# Shaping a minibinder against PDIA6

The binder covers a patch near the end of the target chain, PDIA6 from Branchiostoma lanceolatum. The patch consists of a helix bearing glutamates, methionines and a leucine, the tail that follows it, and a neighbouring turn. The 63-residue binder meets this surface with two helices. All structures and outcomes here are inferred by computation, not observed in experiments.

Target sequence: MEITTGWFAVAFLAATVHALYGPADDVKELTAKNFKKMVVKSDEVWMVKFYSPGCAKSKKLVKEWKKAATALKGAVKVGAVDMDAHGSAAKPYKVSETPTIKVFGANKKKPTDYEGKMTAAAIEEAGMMAALMAGKFEL

Starting binder: SDGRRRFIRDFRAGLKEEVAAVKALMAFVAEEPGEATDEDRRRLERRKTEVVRKIRVLRRLEA

Predicted starting complex, target first:
Amino acid sequence: MEITTGWFAVAFLAATVHALYGPADDVKELTAKNFKKMVVKSDEVWMVKFYSPGCAKSKKLVKEWKKAATALKGAVKVGAVDMDAHGSAAKPYKVSETPTIKVFGANKKKPTDYEGKMTAAAIEEAGMMAALMAGKFEL
Amino acid sequence: SDGRRRFIRDFRAGLKEEVAAVKALMAFVAEEPGEATDEDRRRLERRKTEVVRKIRVLRRLEA
């Protein structure tokens, strides 16, 4: 009786710890299997955070990243890659630390590093400018 | 209303000109870094911020 209830509680907690971004978020969780199709072969501008679930800096960024994704909806796609689970997706881009934010604009083979403030407003500004410069967002 | 539509149209037109000016300044700074002054770079950052703010306003007006 109690074991069944404990099983659901344990499974729920484990899923919560592994999934920082859910389907209700405007952040797309990217995997090694879907990265090329979703980001590289896309005509959309992407901002991608490469993170580790156990990294304190990565955890502190979660709320701001979600806010930026919502603000950029319709202009810039926003994603996240769990480096512990899907780090092979990051190999072409030489990601050496977490969090690292890359901007995939017009040239998907040469994304740029985002080195601004880790706030939703600054991230939104960078994303919007990238979309405008790539010609993928029209007024 | 017709007044609202006219305001949005004029706002968008002005914003398009501001975006074009920001793009031109970004190109200048990128292509001629030795000619771009610290004031040019500060002005660029201010203009980027203002353009993004105005895009946010426009998107709210059209929502």

Each step edits the binder and compares the result with the current lead, initially the starting design. Below, residues numbered up to 63 are the binder's, and those from 71 upward are the target's.

## The target's tail and adjoining turn

Problem (step 1): Is the variant with Arg12Lys, Lys16Asn, Leu58Ile and Arg59Lys predicted to strengthen or weaken binding?

Solution: It is predicted to weaken binding greatly, so the starting design stays. Arg59, on helix 2, hydrogen-bonds to the backbone of target Ala71 and Lys73, whereas Lys59 only grazes them. The other three positions keep similar contacts with target Leu139. Lysine is shorter than arginine and has fewer hydrogen-bond donors, which may matter here, but the four edits cannot be separated.

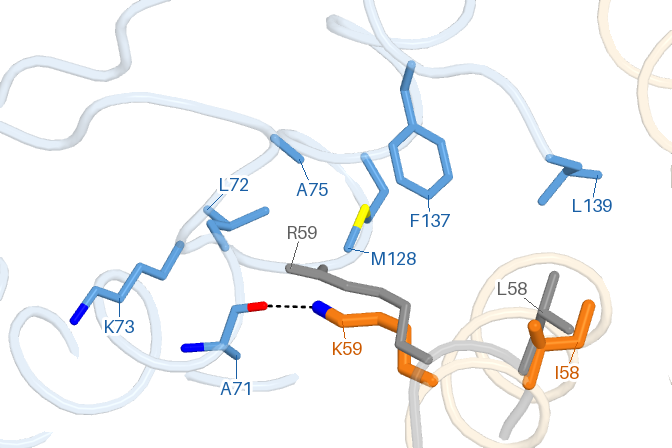
Arg59Lys and Leu58Ile near target Ala71, Lys73 and Leu139, with old side chains gray, new ones orange and target residues blue. These views use one predicted model apiece and draw its polar contacts as dashes; a bond that most other predictions lack is treated as absent in the text.

Problem (step 2): What happens to binding when the binder carries Leu15Ile and Lys48Trp?

Solution: Binding probably deteriorates sharply, and both edits are dropped. In the lead, Leu15 on helix 1 rests against target Leu139, and Lys48 on helix 2 against Met129. The variant cannot be placed reliably on the target. Either isoleucine's branching near the backbone or tryptophan's bulk could spoil the fit.

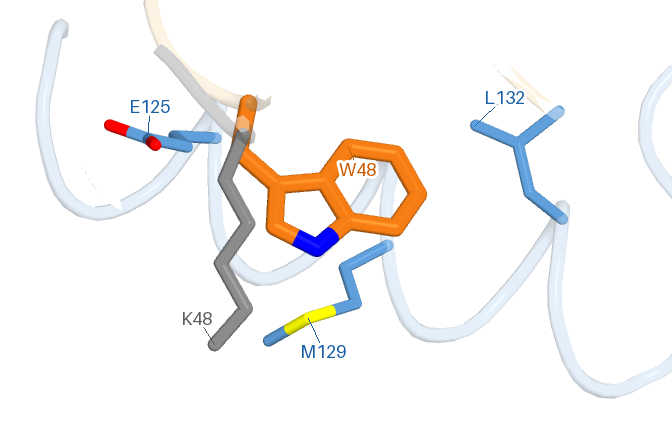
Lys48Trp beside target Glu125, Met129 and Leu132.

Problem (step 3): Is this binder improved by Lys23Glu?

Solution: It appears not; predicted binding hardly changes, and Lys23 stays. This helix 1 lysine touches target Leu132 and Met133 and hydrogen-bonds to the Leu132 backbone. Glutamate keeps only the Met133 contact. Elsewhere, Arg12 gains a hydrogen bond to the Glu138 backbone and Arg59 loses its bond to Ala71. A positive charge at 23 seems dispensable in this design.

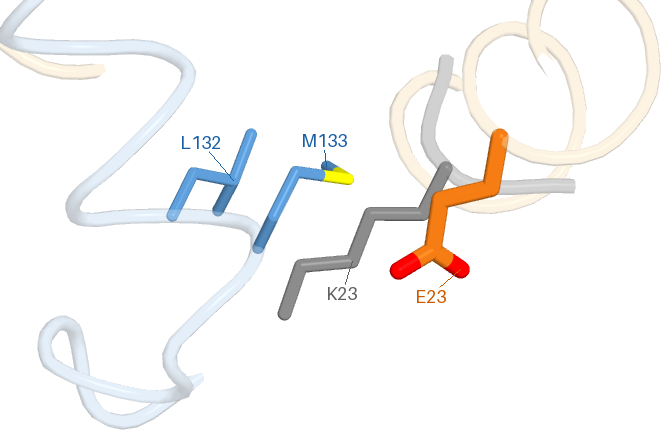
Lys23Glu beside target Leu132 and Met133.

## Around target Glu125

Problem (step 4): Is the variant with Glu45Lys and Ile55Leu predicted to bind more strongly?

Solution: Yes, it appears to, and it becomes the current lead. Both edits lie on helix 2. Glu45 puts a negative charge near target Glu125, while Lys45 makes no lasting contact. Leu55 keeps isoleucine's contacts with Met128 and Phe137 but not Leu132. Hydrogen bonds from Lys23 to Leu132 and from Arg59 to Ala71 also disappear. Relief of charge repulsion is a plausible explanation, though leucine's preference for helices may contribute.

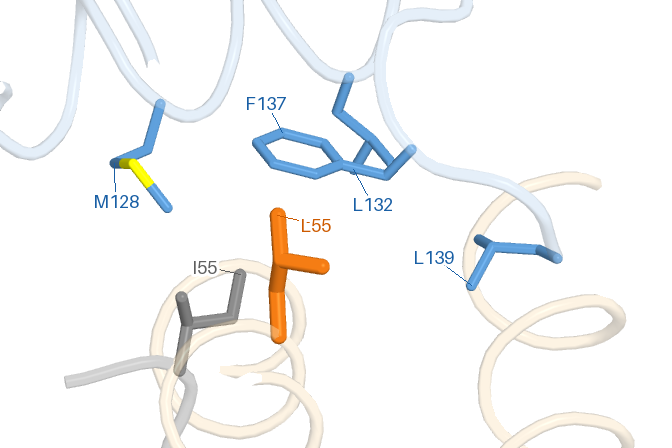
Ile55Leu among target Met128, Leu132, Phe137 and Leu139.

Problem (step 5): Evaluate the effect of Thr49His on affinity.

Solution: There is no discernible effect on predicted affinity, so Thr49 remains. On helix 2, it leans against target Glu125 and hydrogen-bonds to it. Histidine also bonds to Glu125 and adds a hydrogen bond involving the backbone, but loses the packing. One polar partner for the glutamate seems to serve as well as the other.

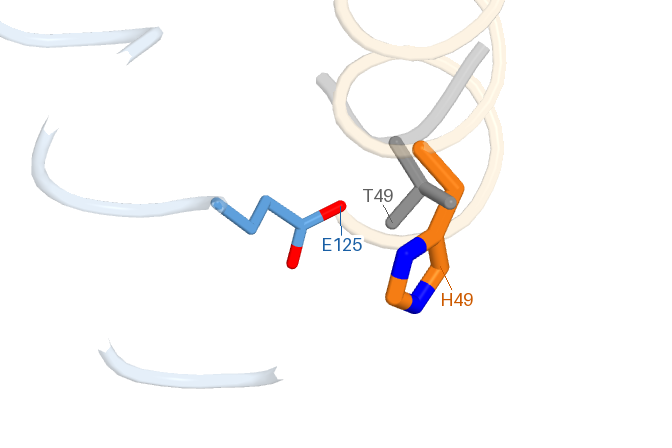
Thr49His beside target Glu125.

## Where the two binder helices meet the target

Problem (step 6): Is the variant with Arg12Ala and Lys23Arg predicted to strengthen or weaken binding?

Solution: It is predicted to weaken binding substantially, and the lead is unchanged. Alanine at 12 gives up most of arginine's contact with target Leu139. Position 23 moves from Met133 to Leu132 and Gly135, hydrogen-bonding to the Leu132 backbone. Lys16 and Arg59 also gain hydrogen bonds, while Thr49 lets go of Glu125. The lost contacts may outweigh the new bonds, but neither edit is tested alone.

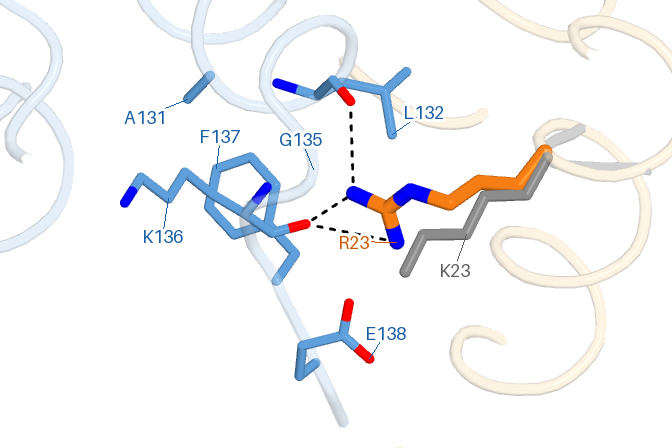
Lys23Arg near target Leu132, Gly135 and Phe137, with the old binder overlaid on the new pose.

Problem (step 7): What happens to binding when the binder carries Lys16Thr and Val52Leu?

Solution: Binding probably falls a long way, so neither edit is kept. Threonine on helix 1 scarcely reaches target Leu139, which Lys16 lies against. Leu52 on helix 2 meets the same residues as valine: Glu125, Met128 and Met129. Arg59 gains contact with Met128, but Thr49 loses Glu125. The larger leucine might nudge helix 2 out of place, or the shorter threonine might leave the tail less supported.

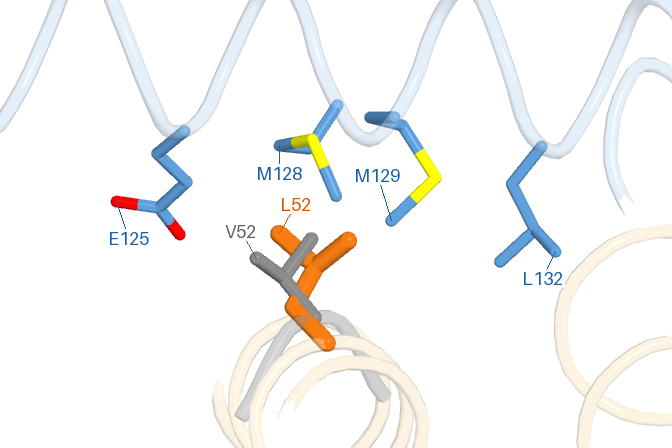
Val52Leu against target Glu125, Met128, Met129 and Leu132.

Problem (step 8): Is this binder improved by Arg12Phe, Lys16Glu, Val51Leu and Arg56Tyr?

Solution: It appears not; predicted binding is much worse, and the lead stands. No dependable bound arrangement emerges. In the lead, Arg12 and Lys16 touch target Leu139, Val51 brushes Met129 and Leu132, and Arg56 forms a salt bridge with Glu124. Together the edits remove three positive charges and add a negative one, which may suit this glutamate-bearing surface poorly. The two new rings could also be hard to accommodate.

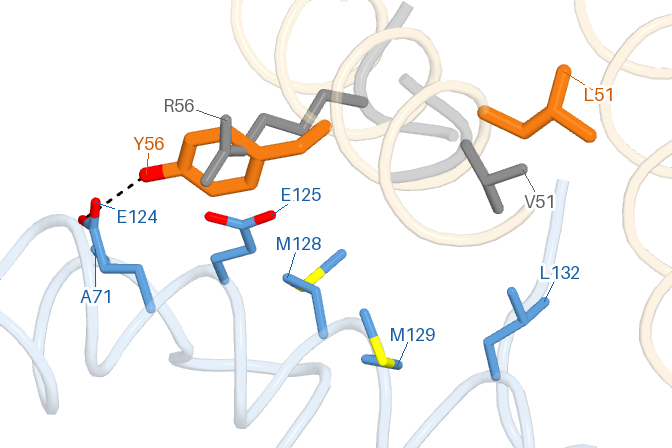
Arg56Tyr and Val51Leu near target Glu124, Met128, Met129 and Leu132.

Problem (step 9): Is the Lys23Asn variant predicted to bind more strongly?

Solution: No, it appears to bind far more weakly, and Lys23 is retained. The lysine lies against target Met133, while the asparagine variant has no trustworthy placement. Since glutamate is tolerated in step 3, on an earlier lead, lost charge is an unlikely full explanation. Asparagine is shorter than both and less favorable in a helix, so reach or helix stability may be at issue.

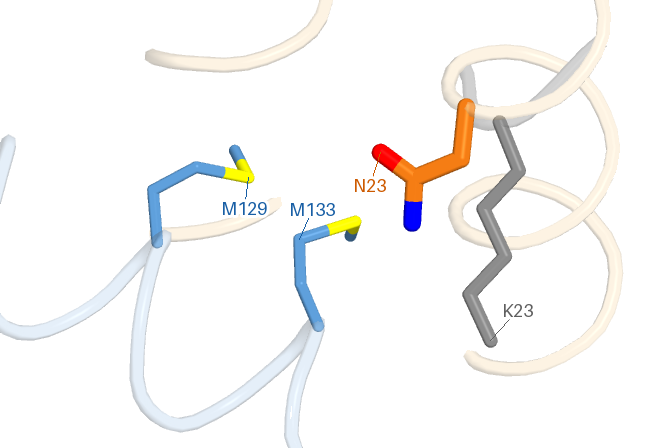
Lys23Asn near target Met129 and Met133, with the variant overlaid on the earlier pose.

## Along the target helix and out to its tail

Problem (step 10): Evaluate the effect of Lys48Met on affinity.

Solution: Predicted affinity increases, and this variant becomes the current lead. Lys48 touches only target Met129, whereas methionine spreads across Met129, Leu132 and Met133. A flexible, uncharged side chain plausibly fits this nonpolar patch better than lysine or the rigid tryptophan of step 2. Helix 1 adjusts too: Lys16 and Lys23 gain hydrogen bonds to the tail's backbone, Lys23 leaves Met133, and Val19 loosens from Leu132 and Leu139.

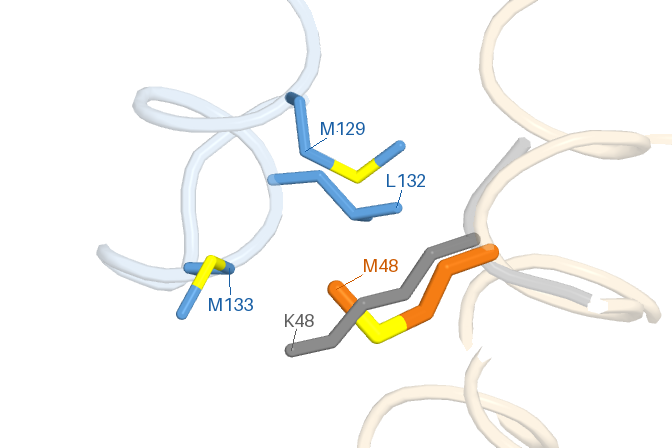
Lys48Met against target Met129, Leu132 and Met133, with the old binder overlaid on the new pose.

Problem (step 11): Is the variant with Thr49Ile and Arg56His predicted to strengthen or weaken binding?

Solution: It is predicted to weaken binding severely, and both edits are discarded. In the lead, Thr49 only skims target Glu125 and Met129, while Arg56 lies along Glu124 and Met128 and forms a salt bridge with Glu124. The variant's position on the target is uncertain. Histidine's short ring may not replace arginine's long chain, although isoleucine beside an acidic residue could also be costly.

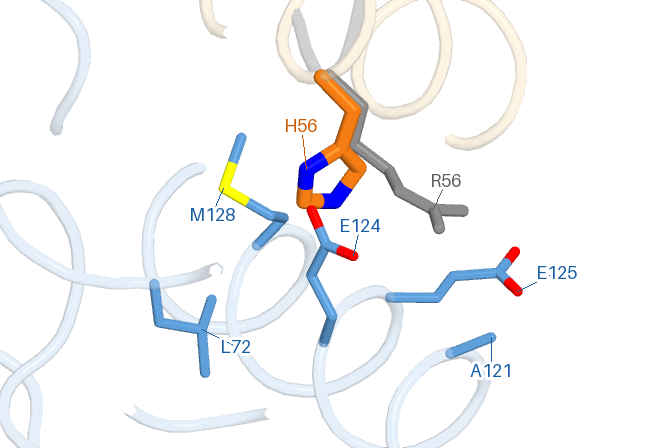
Arg56His near target Glu124, Glu125 and Met128, with the variant overlaid on the earlier pose.

Problem (step 12): What happens to binding when the binder carries Lys16Arg and Val57Ala?

Solution: Binding probably stays level, and the lead is kept. Like lysine, Arg16 rests against target Leu139 and hydrogen-bonds to its backbone. Position 57 on helix 2 has no regular target contact in either form. The two long, positive side chains seem interchangeable at 16.

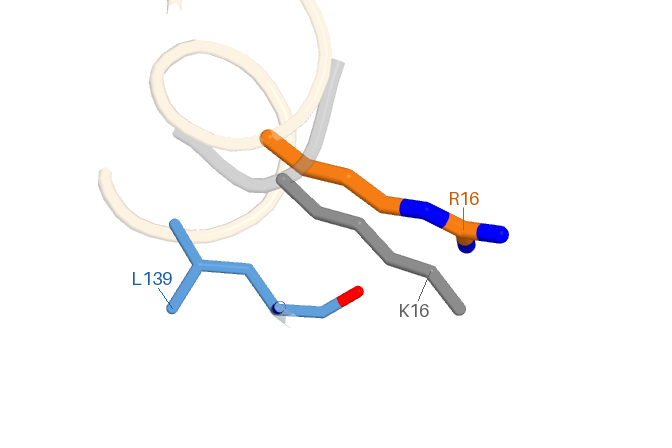
Lys16Arg beside target Leu139.

Problem (step 13): Is this binder improved by Ile8Val, Arg12Lys, Val19Leu and Arg56Met?

Solution: It appears so; predicted binding improves, and all four edits enter the current lead. Position 8 stays off the target, and position 12 touches it only lightly. Leu19 on helix 1 settles against target Phe137 and Leu139, which valine merely brushes. Met56 gives up the Glu124 salt bridge but lies across Glu124, Glu125 and Met128.

Meanwhile, Arg53 gains a salt bridge to Glu125, Val52 reaches Leu132, and Lys23 loses its hydrogen bonds to Gly135 and Lys136. Fuller nonpolar packing and the new charge pair may explain the gain, though no single edit can be credited. Evidently the bridge from position 56 is not essential.

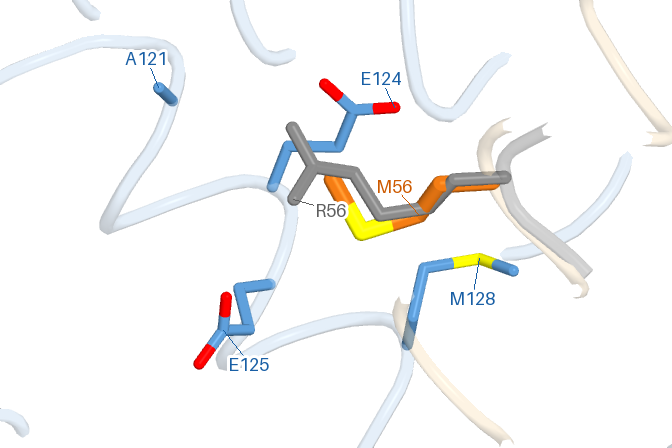
Arg56Met against target Glu124, Glu125 and Met128.

## The interface and its surroundings

Problem (step 14): Is the Leu25Ser variant predicted to bind more strongly?

Solution: No, it appears comparable, and Leu25 stays. Neither leucine nor serine at this helix 1 position makes sustained contact with the target, which probably explains why a smaller, polar side chain matters so little.

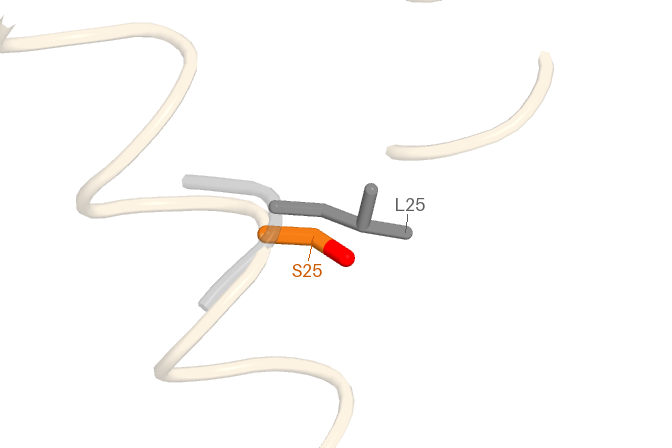
Leu25Ser, with no target residue close enough to be drawn.

Problem (step 15): Evaluate the effect of Lys16Arg and Val52Phe on affinity.

Solution: Predicted affinity decreases steeply, so the lead holds. The variant has no convincing bound position. In the lead, Lys16 touches target Leu139, and Val52 nestles among Glu125, Met128, Met129 and Leu132. Because Arg16 is tolerated in step 12, phenylalanine is the likelier cause. Together with step 7, this suggests little spare room at 52.

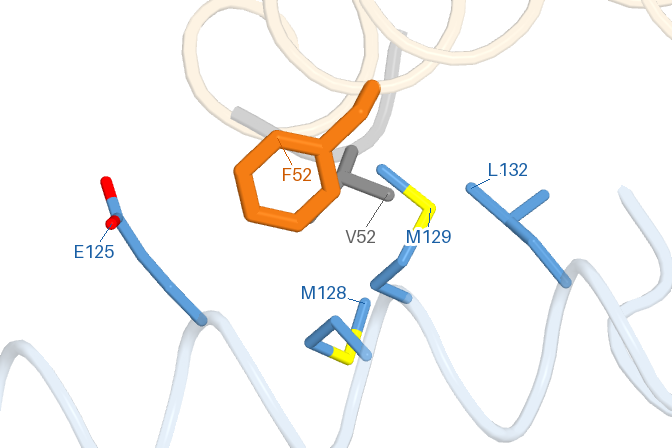
Val52Phe against target Glu125, Met128, Met129 and Leu132.

Problem (step 16): Is the variant with Lys12Ile, Arg53Glu, Leu55Phe and Arg60Lys predicted to strengthen or weaken binding?

Solution: It is predicted to weaken binding markedly, and none of the edits is adopted. On helix 2, Glu53 replaces the salt bridge to target Glu125 with a like charge, and Lys60 loses arginine's bridge to Glu124. Ile12 presses closer to Leu139, and Phe55 adds Leu132 to its contacts, but Leu15 and Lys16 lose Leu139. Poorer charge pairing is a reasonable suspect, consistent with step 4, although the tail contacts shift too.

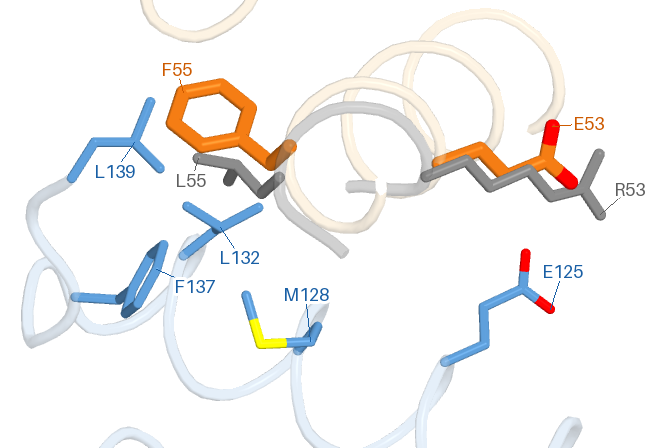
Leu55Phe and Arg53Glu near target Glu125, Leu132, Phe137 and Leu139.

Problem (step 17): What happens to binding when the binder carries Glu50Ser?

Solution: Binding probably remains about the same, and Glu50 is kept. Position 50 is on helix 2, but neither side chain engages the target consistently. Removing a negative charge seems to offer little when it has no close target partner.

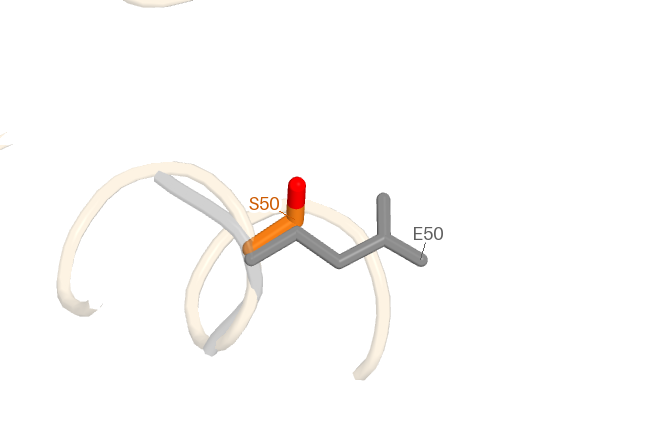
Glu50Ser, with no target residue near enough to appear.

Problem (step 18): Is this binder improved by Leu15Arg and Lys16Glu?

Solution: It appears not; predicted binding worsens greatly, and the lead is unchanged. Both helix 1 positions lose their contact with target Leu139. Leu55 also loses Leu139, Met26 loses Leu132, and Met56 loses Met128. Arginine is a poor substitute for leucine in a nonpolar cluster, and glutamate may be repelled by the acidic end of the tail, so either edit could loosen the interface.

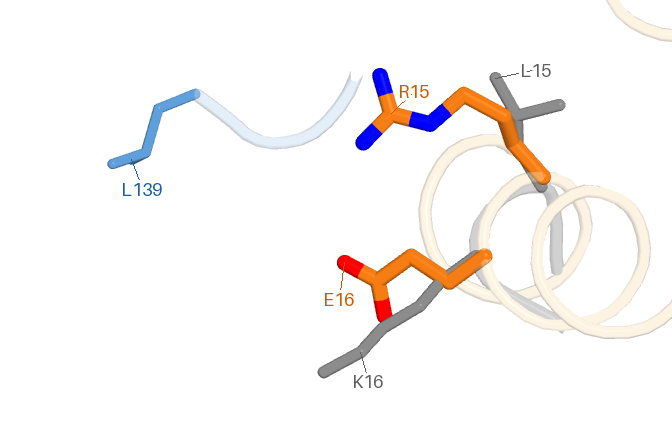
Lys16Glu and Leu15Arg near target Leu139.

Problem (step 19): Is the Thr37Ser variant predicted to bind more strongly?

Solution: No, predicted binding is similar, and Thr37 stays. It sits in a binder loop, where neither threonine nor serine holds any contact with the target. Losing a methyl group there would be expected to matter little.

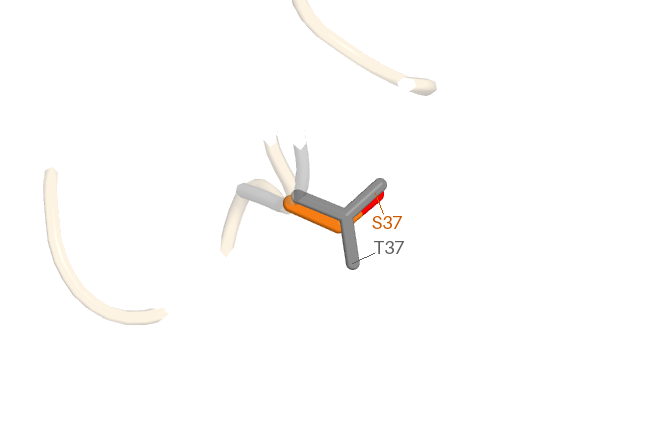
Thr37Ser, with no target residue close enough to be shown.

## What this target wants from a binder

The best design overall comes from step 13 and carries Ile8Val, Arg12Lys, Val19Leu, Glu45Lys, Lys48Met, Ile55Leu and Arg56Met. It is predicted to bind far better than the starting design, and its interface is modelled with confidence.

Final binder: SDGRRRFVRDFKAGLKEELAAVKALMAFVAEEPGEATDEDRRRLKRRMTEVVRKLMVLRRLEA

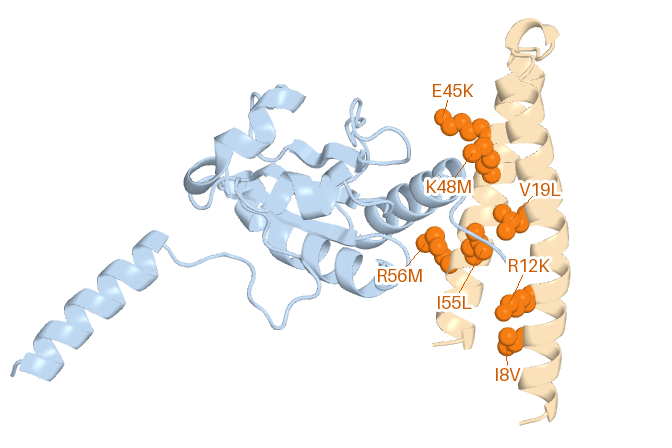
The whole final complex, with the target pale blue, the binder pale orange and side chains that differ from the start as orange spheres.

Along the target helix, the predictions favor close, mostly nonpolar packing. Flexible Met48 covers target Met129, Leu132 and Met133, with Met26 also meeting Leu132. Compact Val52 sits in the middle, and Met56 lies across Glu124, Glu125 and Met128.

At the tail, they favor leucines at binder positions 15, 19, 55 and 58 around target Leu139, with Leu19 and Leu55 also meeting Phe137. Position 16 suits a long, positive side chain, either lysine or arginine.

Around these contacts, they favor Arg53 and Arg60 opposite target Glu125 and Glu124, and Arg59 bonding to the backbone of Ala71 and Lys73. Lys23 bonds to the Phe137 backbone, though its length or fit to the helix may matter more than its charge. The edits tried at 25, 37, 50 and 57 make little predicted difference.

The predictions argue against asparagine at 23. Less certainly, because the evidence comes from combined edits, they argue against acidic residues at 45 or 53 near target Glu125, anything larger than valine at 52, rings at 48 or 56, replacing Leu15, and short or acidic side chains at 16.